Substitutions in a minibinder against hydroxymyristoyl-ACP dehydratase

The binder covered a surface of helices, loops and strands on hydroxymyristoyl-ACP dehydratase from Bacteroidota, where hydrophobic side chains lay among exposed backbone groups and a few charges. All structures and outcomes below were predicted by computation, and none was checked by experiment.

Target sequence: MLLNNFFKISKQQQEGDHTVFTIELIVNHPIYTGHFPERPIVPGVCSIEIIKECTAVVMQSPLQFIALEQSKFFNPIEPLQHKKLKVSIKIKALNKVEYLLTGDIKDTQTTFVSIKSKIKTKI

Starting binder, 93 residues: DERRFRRFVRGFSALAYVKARDQGYSKKEALAIMKRLRKVKTKEEFLKLYKKKEKGKPSKIGRVIEAIIEDFGLTLDELMNVEFDISEDYLDQ

Modelled complex:
């Protein structure tokens, strides 16, 4: 679990139909020793996991992807330059256990990651 | 594509470190798992690590790989086909 190990949530706000998290990356994490020496970059799969873990907070339940219909990685997340990030989560129920997720990671100037996925709760 | 696979494995190795720590492995053991995965160059090599048996049981690294895949809920092929690590494509400067 990356939460409280790789990143921390400092704020959570409801903004219309979106839940927006303010997160801080833990810049001295062992992951960065090989990704990349002298230039830490958040691995793309870790970005998806951040969105997944923030979504689980919104849903108050563990979840799984059913399908990852879209994933776009626009810009590298550099924790030394991108200290605080916004994770935006929008969830639309399809039925009692299946949902459509739209998630992104951005700051005031840059969008880094965007995903659209069908998800389910693990209950 | 071998480049896409290597990008996948580099990012996946990061999750493997954290998953290993969650499963109670020491920092030294988790680092060894991460470093071993970073050296993987082909899908065939990855599958060998994933499916490796030790005394008829899944290996440490195989258990960590399985746990990550199960947590996502996607198949391994689905995970590998996600366009991970476009961030590495922006490192051409």
């Amino acid at each position: 679990m990356l939460l409280n190990n790789f990143f921390k949530i400092s704020k959570q706000q409801q903004e219309g139909d979106h839940t927006v998290f303010t997160i801080e990356l833990i810049v001295n994490h062992p992951i960065y020793t090989g990704h990349f020496p002298e230039r830490p970059i958040v691995p793309g799969v870790c970005s998806i996991e951040i969105i997944k873990e923030c979504t689980a907070v919104v849903m108050q339940s563990p979840l799984q992807f059913i399908a990852l219909e879209q994933s776009k990685f626009f810009n590298p997340i550099e924790p030394l330059q991108h200290k605080k990030l916004k994770v935006s989560i929008k969830i639309k129920a399809l039925n009692k256990v299946e949902y459509l997720l739209t998630g992104d990671i951005k700051d005031t100037q840059t969008t880094f990651v965007s995903i659209k996925s069908k998800i389910k709760t693990k209950i | 594509d071998e480049r896409r696979f290597r990008r996948f494995v580099r990012g996946f190795s990061a999750l493997a470190y954290v998953k290993a720590r969650d499963q109670g492995y020491s920092k030294k053991e988790a680092l060894a798992i991460m470093k071993r995965l970073r050296k993987v160059k082909t899908k065939e090599e990855f599958l060998k690590l994933y499916k490796k048996k030790e005394k008829g049981k899944p290996s440490k690294i195989g258990r960590v790989i399985e746990a990550i895949i199960e947590d996502f809920g996607l198949t391994l092929d689905e995970l590998m086909n996600v366009e991970f690590d476009i961030s590495e494509d922006y490192l051409d400067q």

Each mutant was made from and compared with the incumbent, the best design so far, and replaced it only after a predicted gain. Residues belong to the binder unless marked as the target's.

The first mutant combined D71S and G73L. D71, in helix 4, formed a salt bridge with target K122, while loop residue G73 grazed target Q64 and F65. The predicted loss was large. L73 packed against target Q64, but the salt bridge disappeared, as did F72's backbone hydrogen bond to target F65. Replacing glycine may have strained the turn.

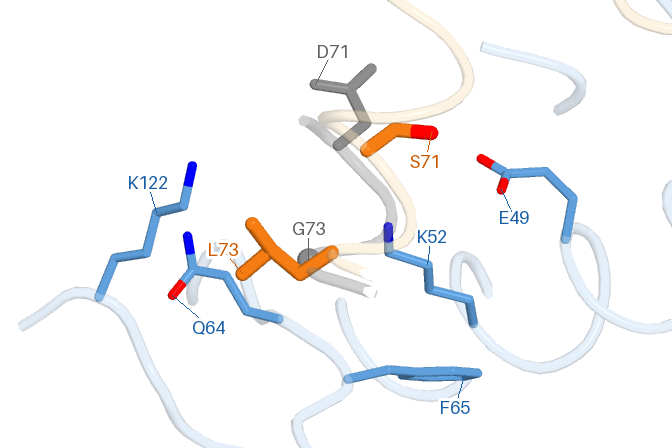
D71S and G73L near target K52, Q64, F65 and K122, with old side chains gray, new ones orange and target residues blue. Dashes in these pictures mark polar contacts in a single prediction; the description keeps to bonds found in a majority of the models.

L15W and S87I replaced a helix 1 leucine nestled against target L2, V45, C46 and E49, and a serine touching target P76. A large predicted loss followed. The binder could not be placed reliably, possibly because tryptophan was too bulky for the leucine's site.

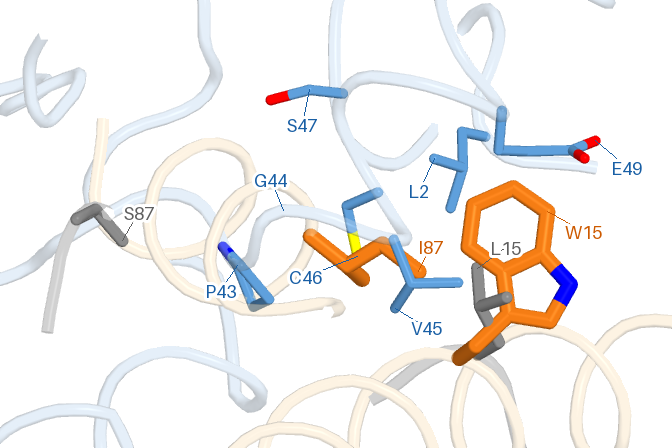
L15W and S87I, overlaid on the incumbent's pose, with target L2, V45, C46 and E49.

F72L was paired with E88K. F72 both packed against and hydrogen-bonded to target F65, whereas E88 had no stable contact. The result was a predicted loss. L72 kept both interactions and touched target K52, but F84 left target V45, suggesting that nearby packing had shifted.

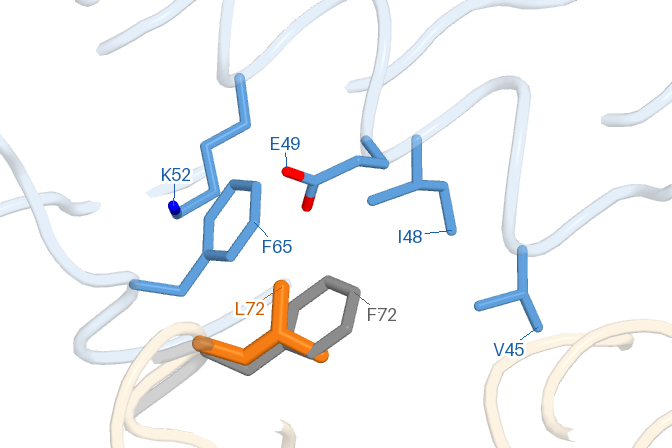
F72L beside target V45, K52 and F65.

E83W and L91A altered a helix 5 glutamate that brushed target S71 and F73, and a loop leucine resting on target F36, R39 and I41. A loss was predicted. W83 reached target V45 as F84 lost it, and A91 made no lasting contact. The new packing perhaps failed to repay what was removed.

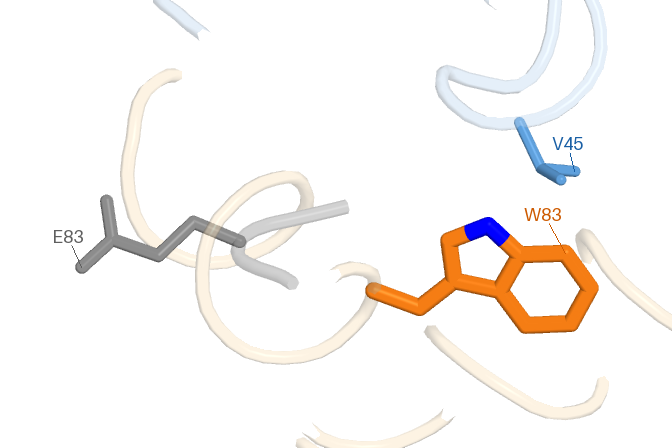
E83W by target V45, with the old binder overlaid on the new pose.

In D22L with D85L, the first aspartate had hydrogen-bonded from helix 1 to the backbone of target M1, while the second had no steady partner. This brought a large predicted loss, with no dependable binding pose. Leucine's side chain cannot form that bond, which may have loosened the helix.

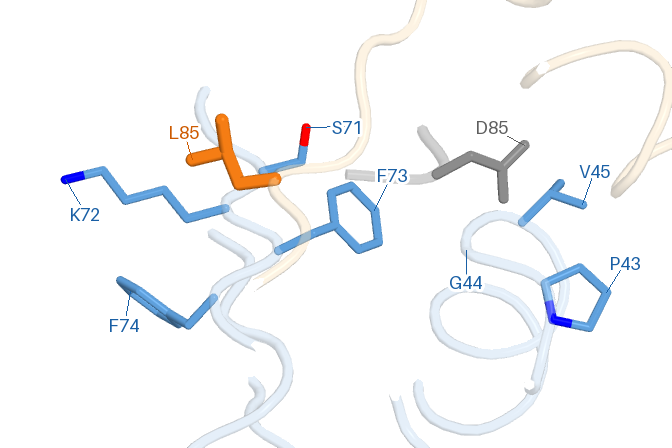
D85L, overlaid on the incumbent's pose, near target S71, K72 and F73.

L15A and E70S changed the leucine lying against target L2 and V45, and a helix 4 residue whose backbone bonded to target Q64. The mutant showed a large predicted loss, and its placement was uncertain. Alanine may have left a hydrophobic gap, although E70S could also have contributed.

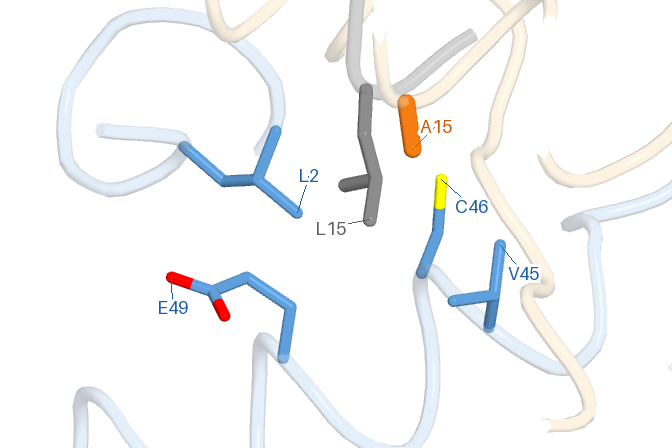
L15A, overlaid on the incumbent's pose, among target L2, V45, C46 and E49.

F72Q and D85I replaced the ring on target F65 and the unengaged aspartate in helix 5. They produced a predicted loss. Q72 hydrogen-bonded to target E49, while I85 touched target K72 and paired with the backbone of target F73. These additions apparently did not offset the packing lost on target F65 and V45.

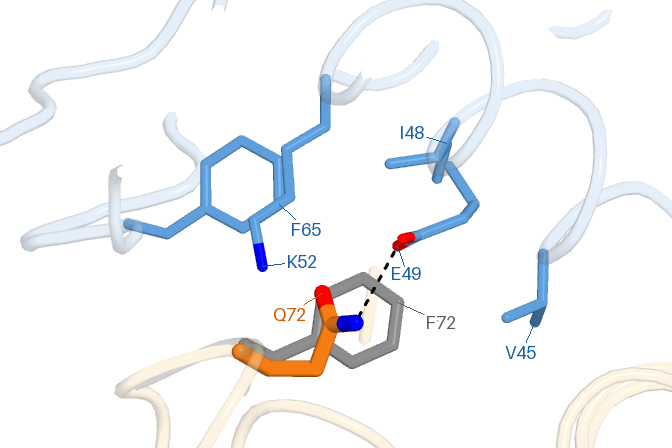
F72Q near target E49 and F65.

E70N with G73L altered the residue bonded through its backbone to target Q64 and the glycine skimming target Q64 and F65. The predicted loss was large, and no reliable pose emerged. Both mutants containing G73L had fared badly, consistent with a need for glycine's flexibility, though neither isolated it.

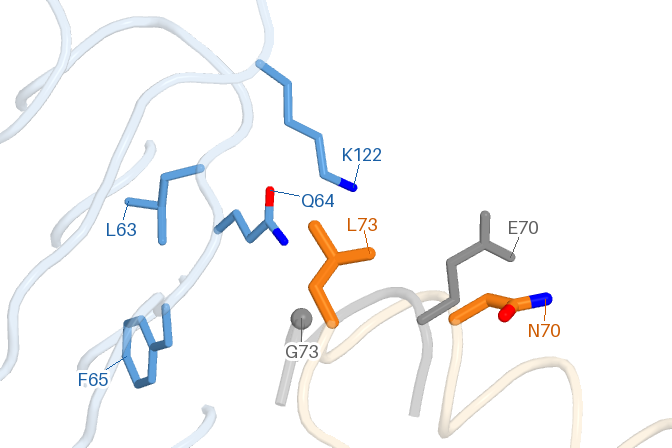
E70N and G73L near target L63, Q64 and F65.

V18S and D85N exchanged a helix 1 valine packed against target M1 and L2, and the unengaged aspartate. This gave a predicted gain, and the mutant became the incumbent. S18 hydrogen-bonded to the backbone of target M1, L31 and M34 settled on target P30, and N85 remained free. A small hydroxyl group plausibly suited the target's exposed amino terminus, but either substitution could have been responsible.

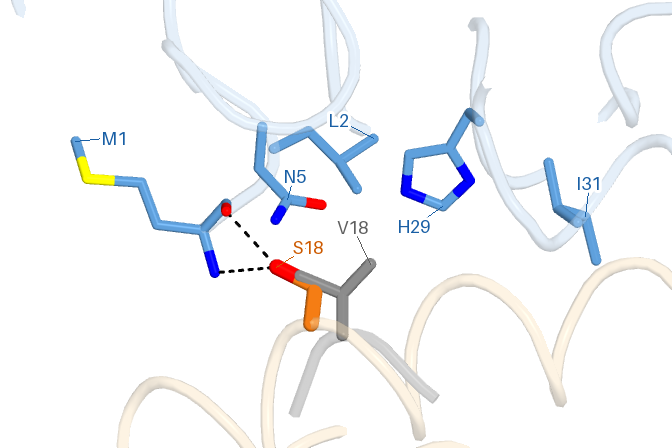
V18S beside target M1, L2 and N5.

R7H and R10I both lay in helix 1, where R7 had no stable contact and R10 only skirted target I31 and G34 to F36. The prediction was essentially unchanged. H7 grazed target P43, and I10 grazed target I31, F36 and P43, so marginal contacts seemed merely to have been traded.

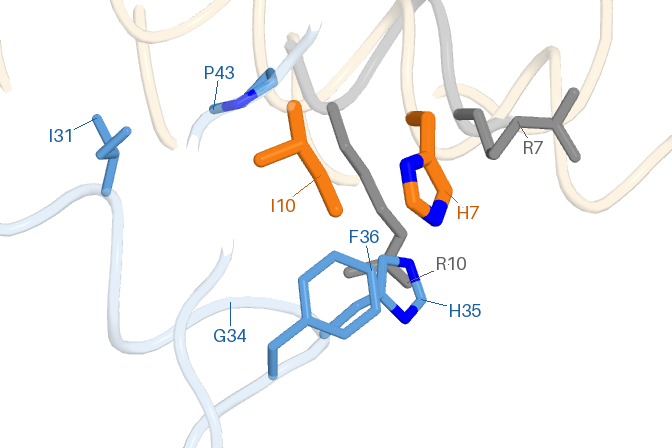
R7H and R10I near target I31, F36 and P43.

D71Q and F72Y changed neighbors in helix 4: D71 bonded through its backbone to target K52, and F72 lay against target K52 and F65. A large loss was predicted. Both new residues hydrogen-bonded to target E49, but Y72 no longer packed on target K52. Burying polar groups may have cost more than the bonds returned.

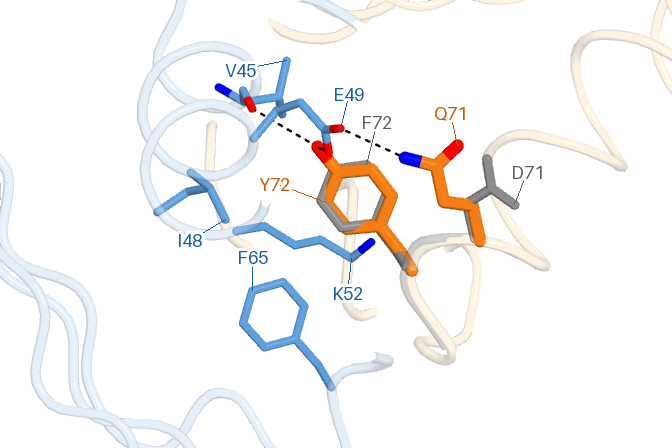
D71Q and F72Y beside target E49, K52 and F65.

R7H was next combined with I86V, replacing the free arginine and a loop isoleucine on target F73. The pair yielded a predicted gain and was carried forward. H7 packed against target P43, V86 kept target F73, and N85 bonded to target S71. Histidine's ring may have suited the proline, although R7H had brought no net benefit alongside R10I.

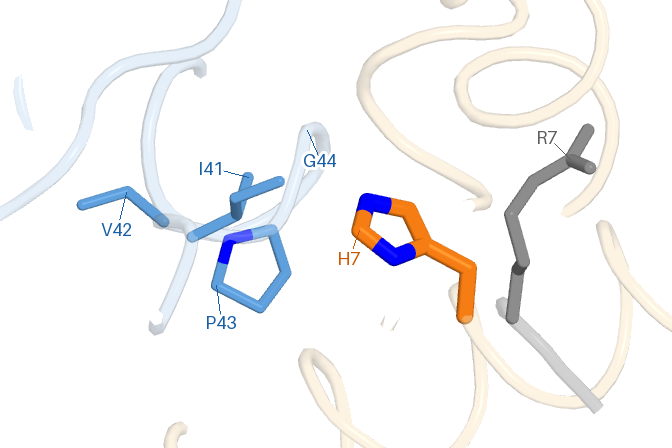
R7H by target P43 and G44.

V82A and E83D shortened two helix 5 residues. V82 touched target G44, V45 and F73, and E83 by now hydrogen-bonded to the backbone of target G44 and V45. A predicted gain made this mutant the incumbent. D83 kept those bonds, A82's backbone bonded to target S71, L79 reached target V45, and H7 bonded to target G44. The smaller side chains probably let the helix sit closer.

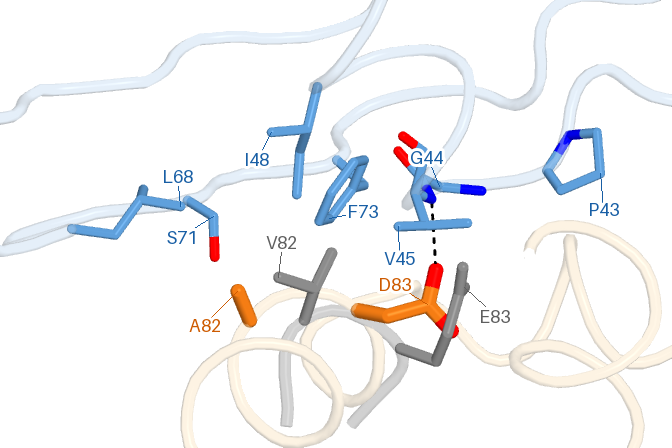
V82A and E83D near target G44, V45, S71 and F73.

R38L and D92N replaced a helix 2 arginine bonded to the backbone of target I31, and a tail aspartate without a steady partner. Neither gain nor loss was evident in the prediction. Both new residues lacked stable contacts, suggesting that the arginine's bond was dispensable.

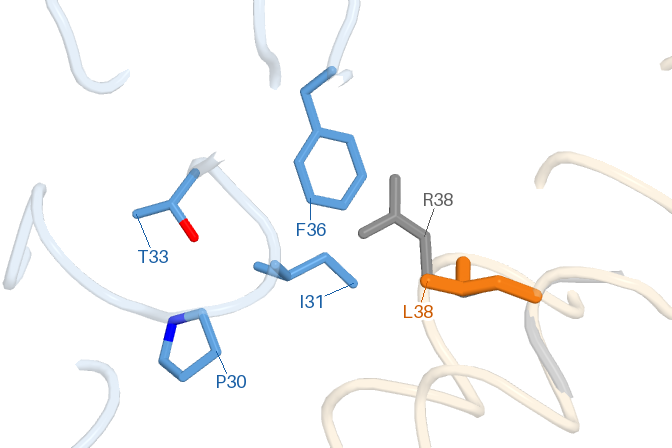
R38L near target P30, I31 and T33.

D22N and D83Y changed two aspartates that bonded to the target backbone, at its M1 and at its G44 and V45, respectively. The outcome was a large predicted loss. N22 scarcely reached target M1, while Y83 touched target F73 but kept only the bond to target G44. Compact carboxylates likely matched these sites better, though their contributions were not separated.

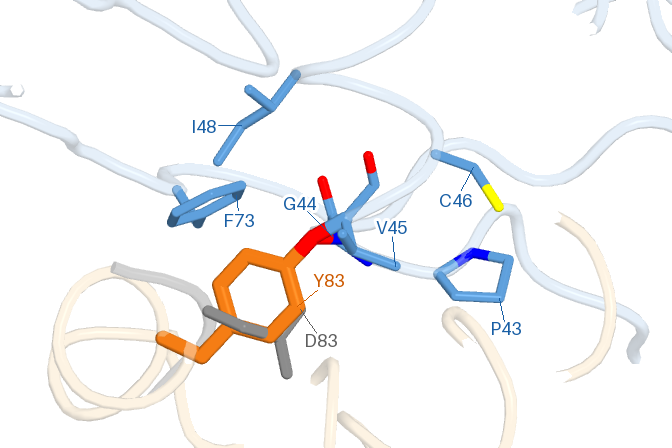
D83Y among target G44, V45 and F73.

F72M and D92N altered the ring packed against target E49, K52 and F65, and the free tail aspartate. The mutant was predicted to be about level with the incumbent, which stayed. M72 preserved all three contacts and the backbone bond, so a long, flexible nonpolar chain could apparently stand in for the ring.

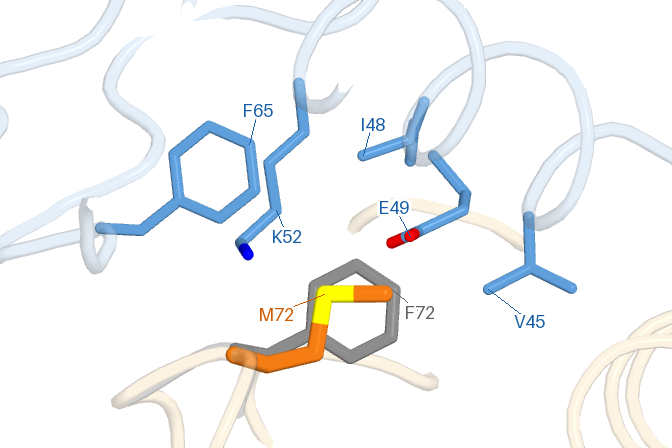
F72M beside target E49, K52 and F65.

The best design carried R7H, V18S, V82A, E83D, D85N and I86V. It showed a large predicted gain over the start and a confidently modelled interface.

Final sequence: DERRFRHFVRGFSALAYSKARDQGYSKKEALAIMKRLRKVKTKEEFLKLYKKKEKGKPSKIGRVIEAIIEDFGLTLDELMNADFNVSEDYLDQ

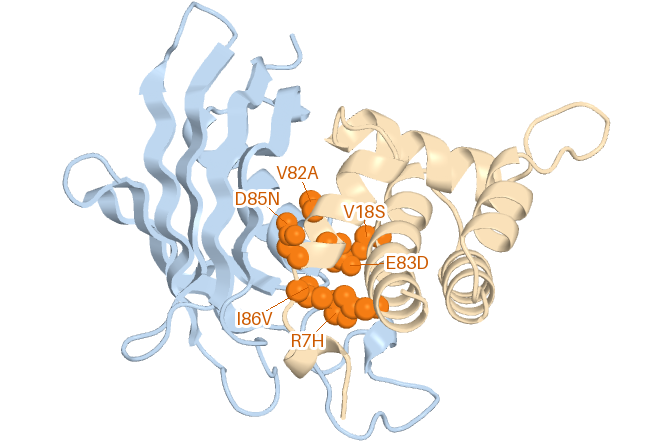
The final complex, with the target pale blue, the binder pale orange and side chains that differ from the start as orange spheres.

Overall, the predictions favored well-fitted hydrophobic anchors surrounded by compact hydrogen-bonding groups, although paired substitutions left each position's role an inference. The anchors were leucine at 15, against target L2 and V45, and phenylalanine or methionine at 72, against target F65, with V86 and Y90 covering target F73. The preferred polar groups were aspartates at 22 and 83, facing the backbone of target M1, G44 and V45; serine at 18, finally bonded to target N5; histidine at 7, by target P43; and asparagine at 85, which joined a small residue at 82 in engaging target S71. The predictions disfavored mutants that made position 15 much larger or smaller, put leucine or a polar group at 72, added bulk at 73 or 83, or replaced D22, E70, D71 or L91.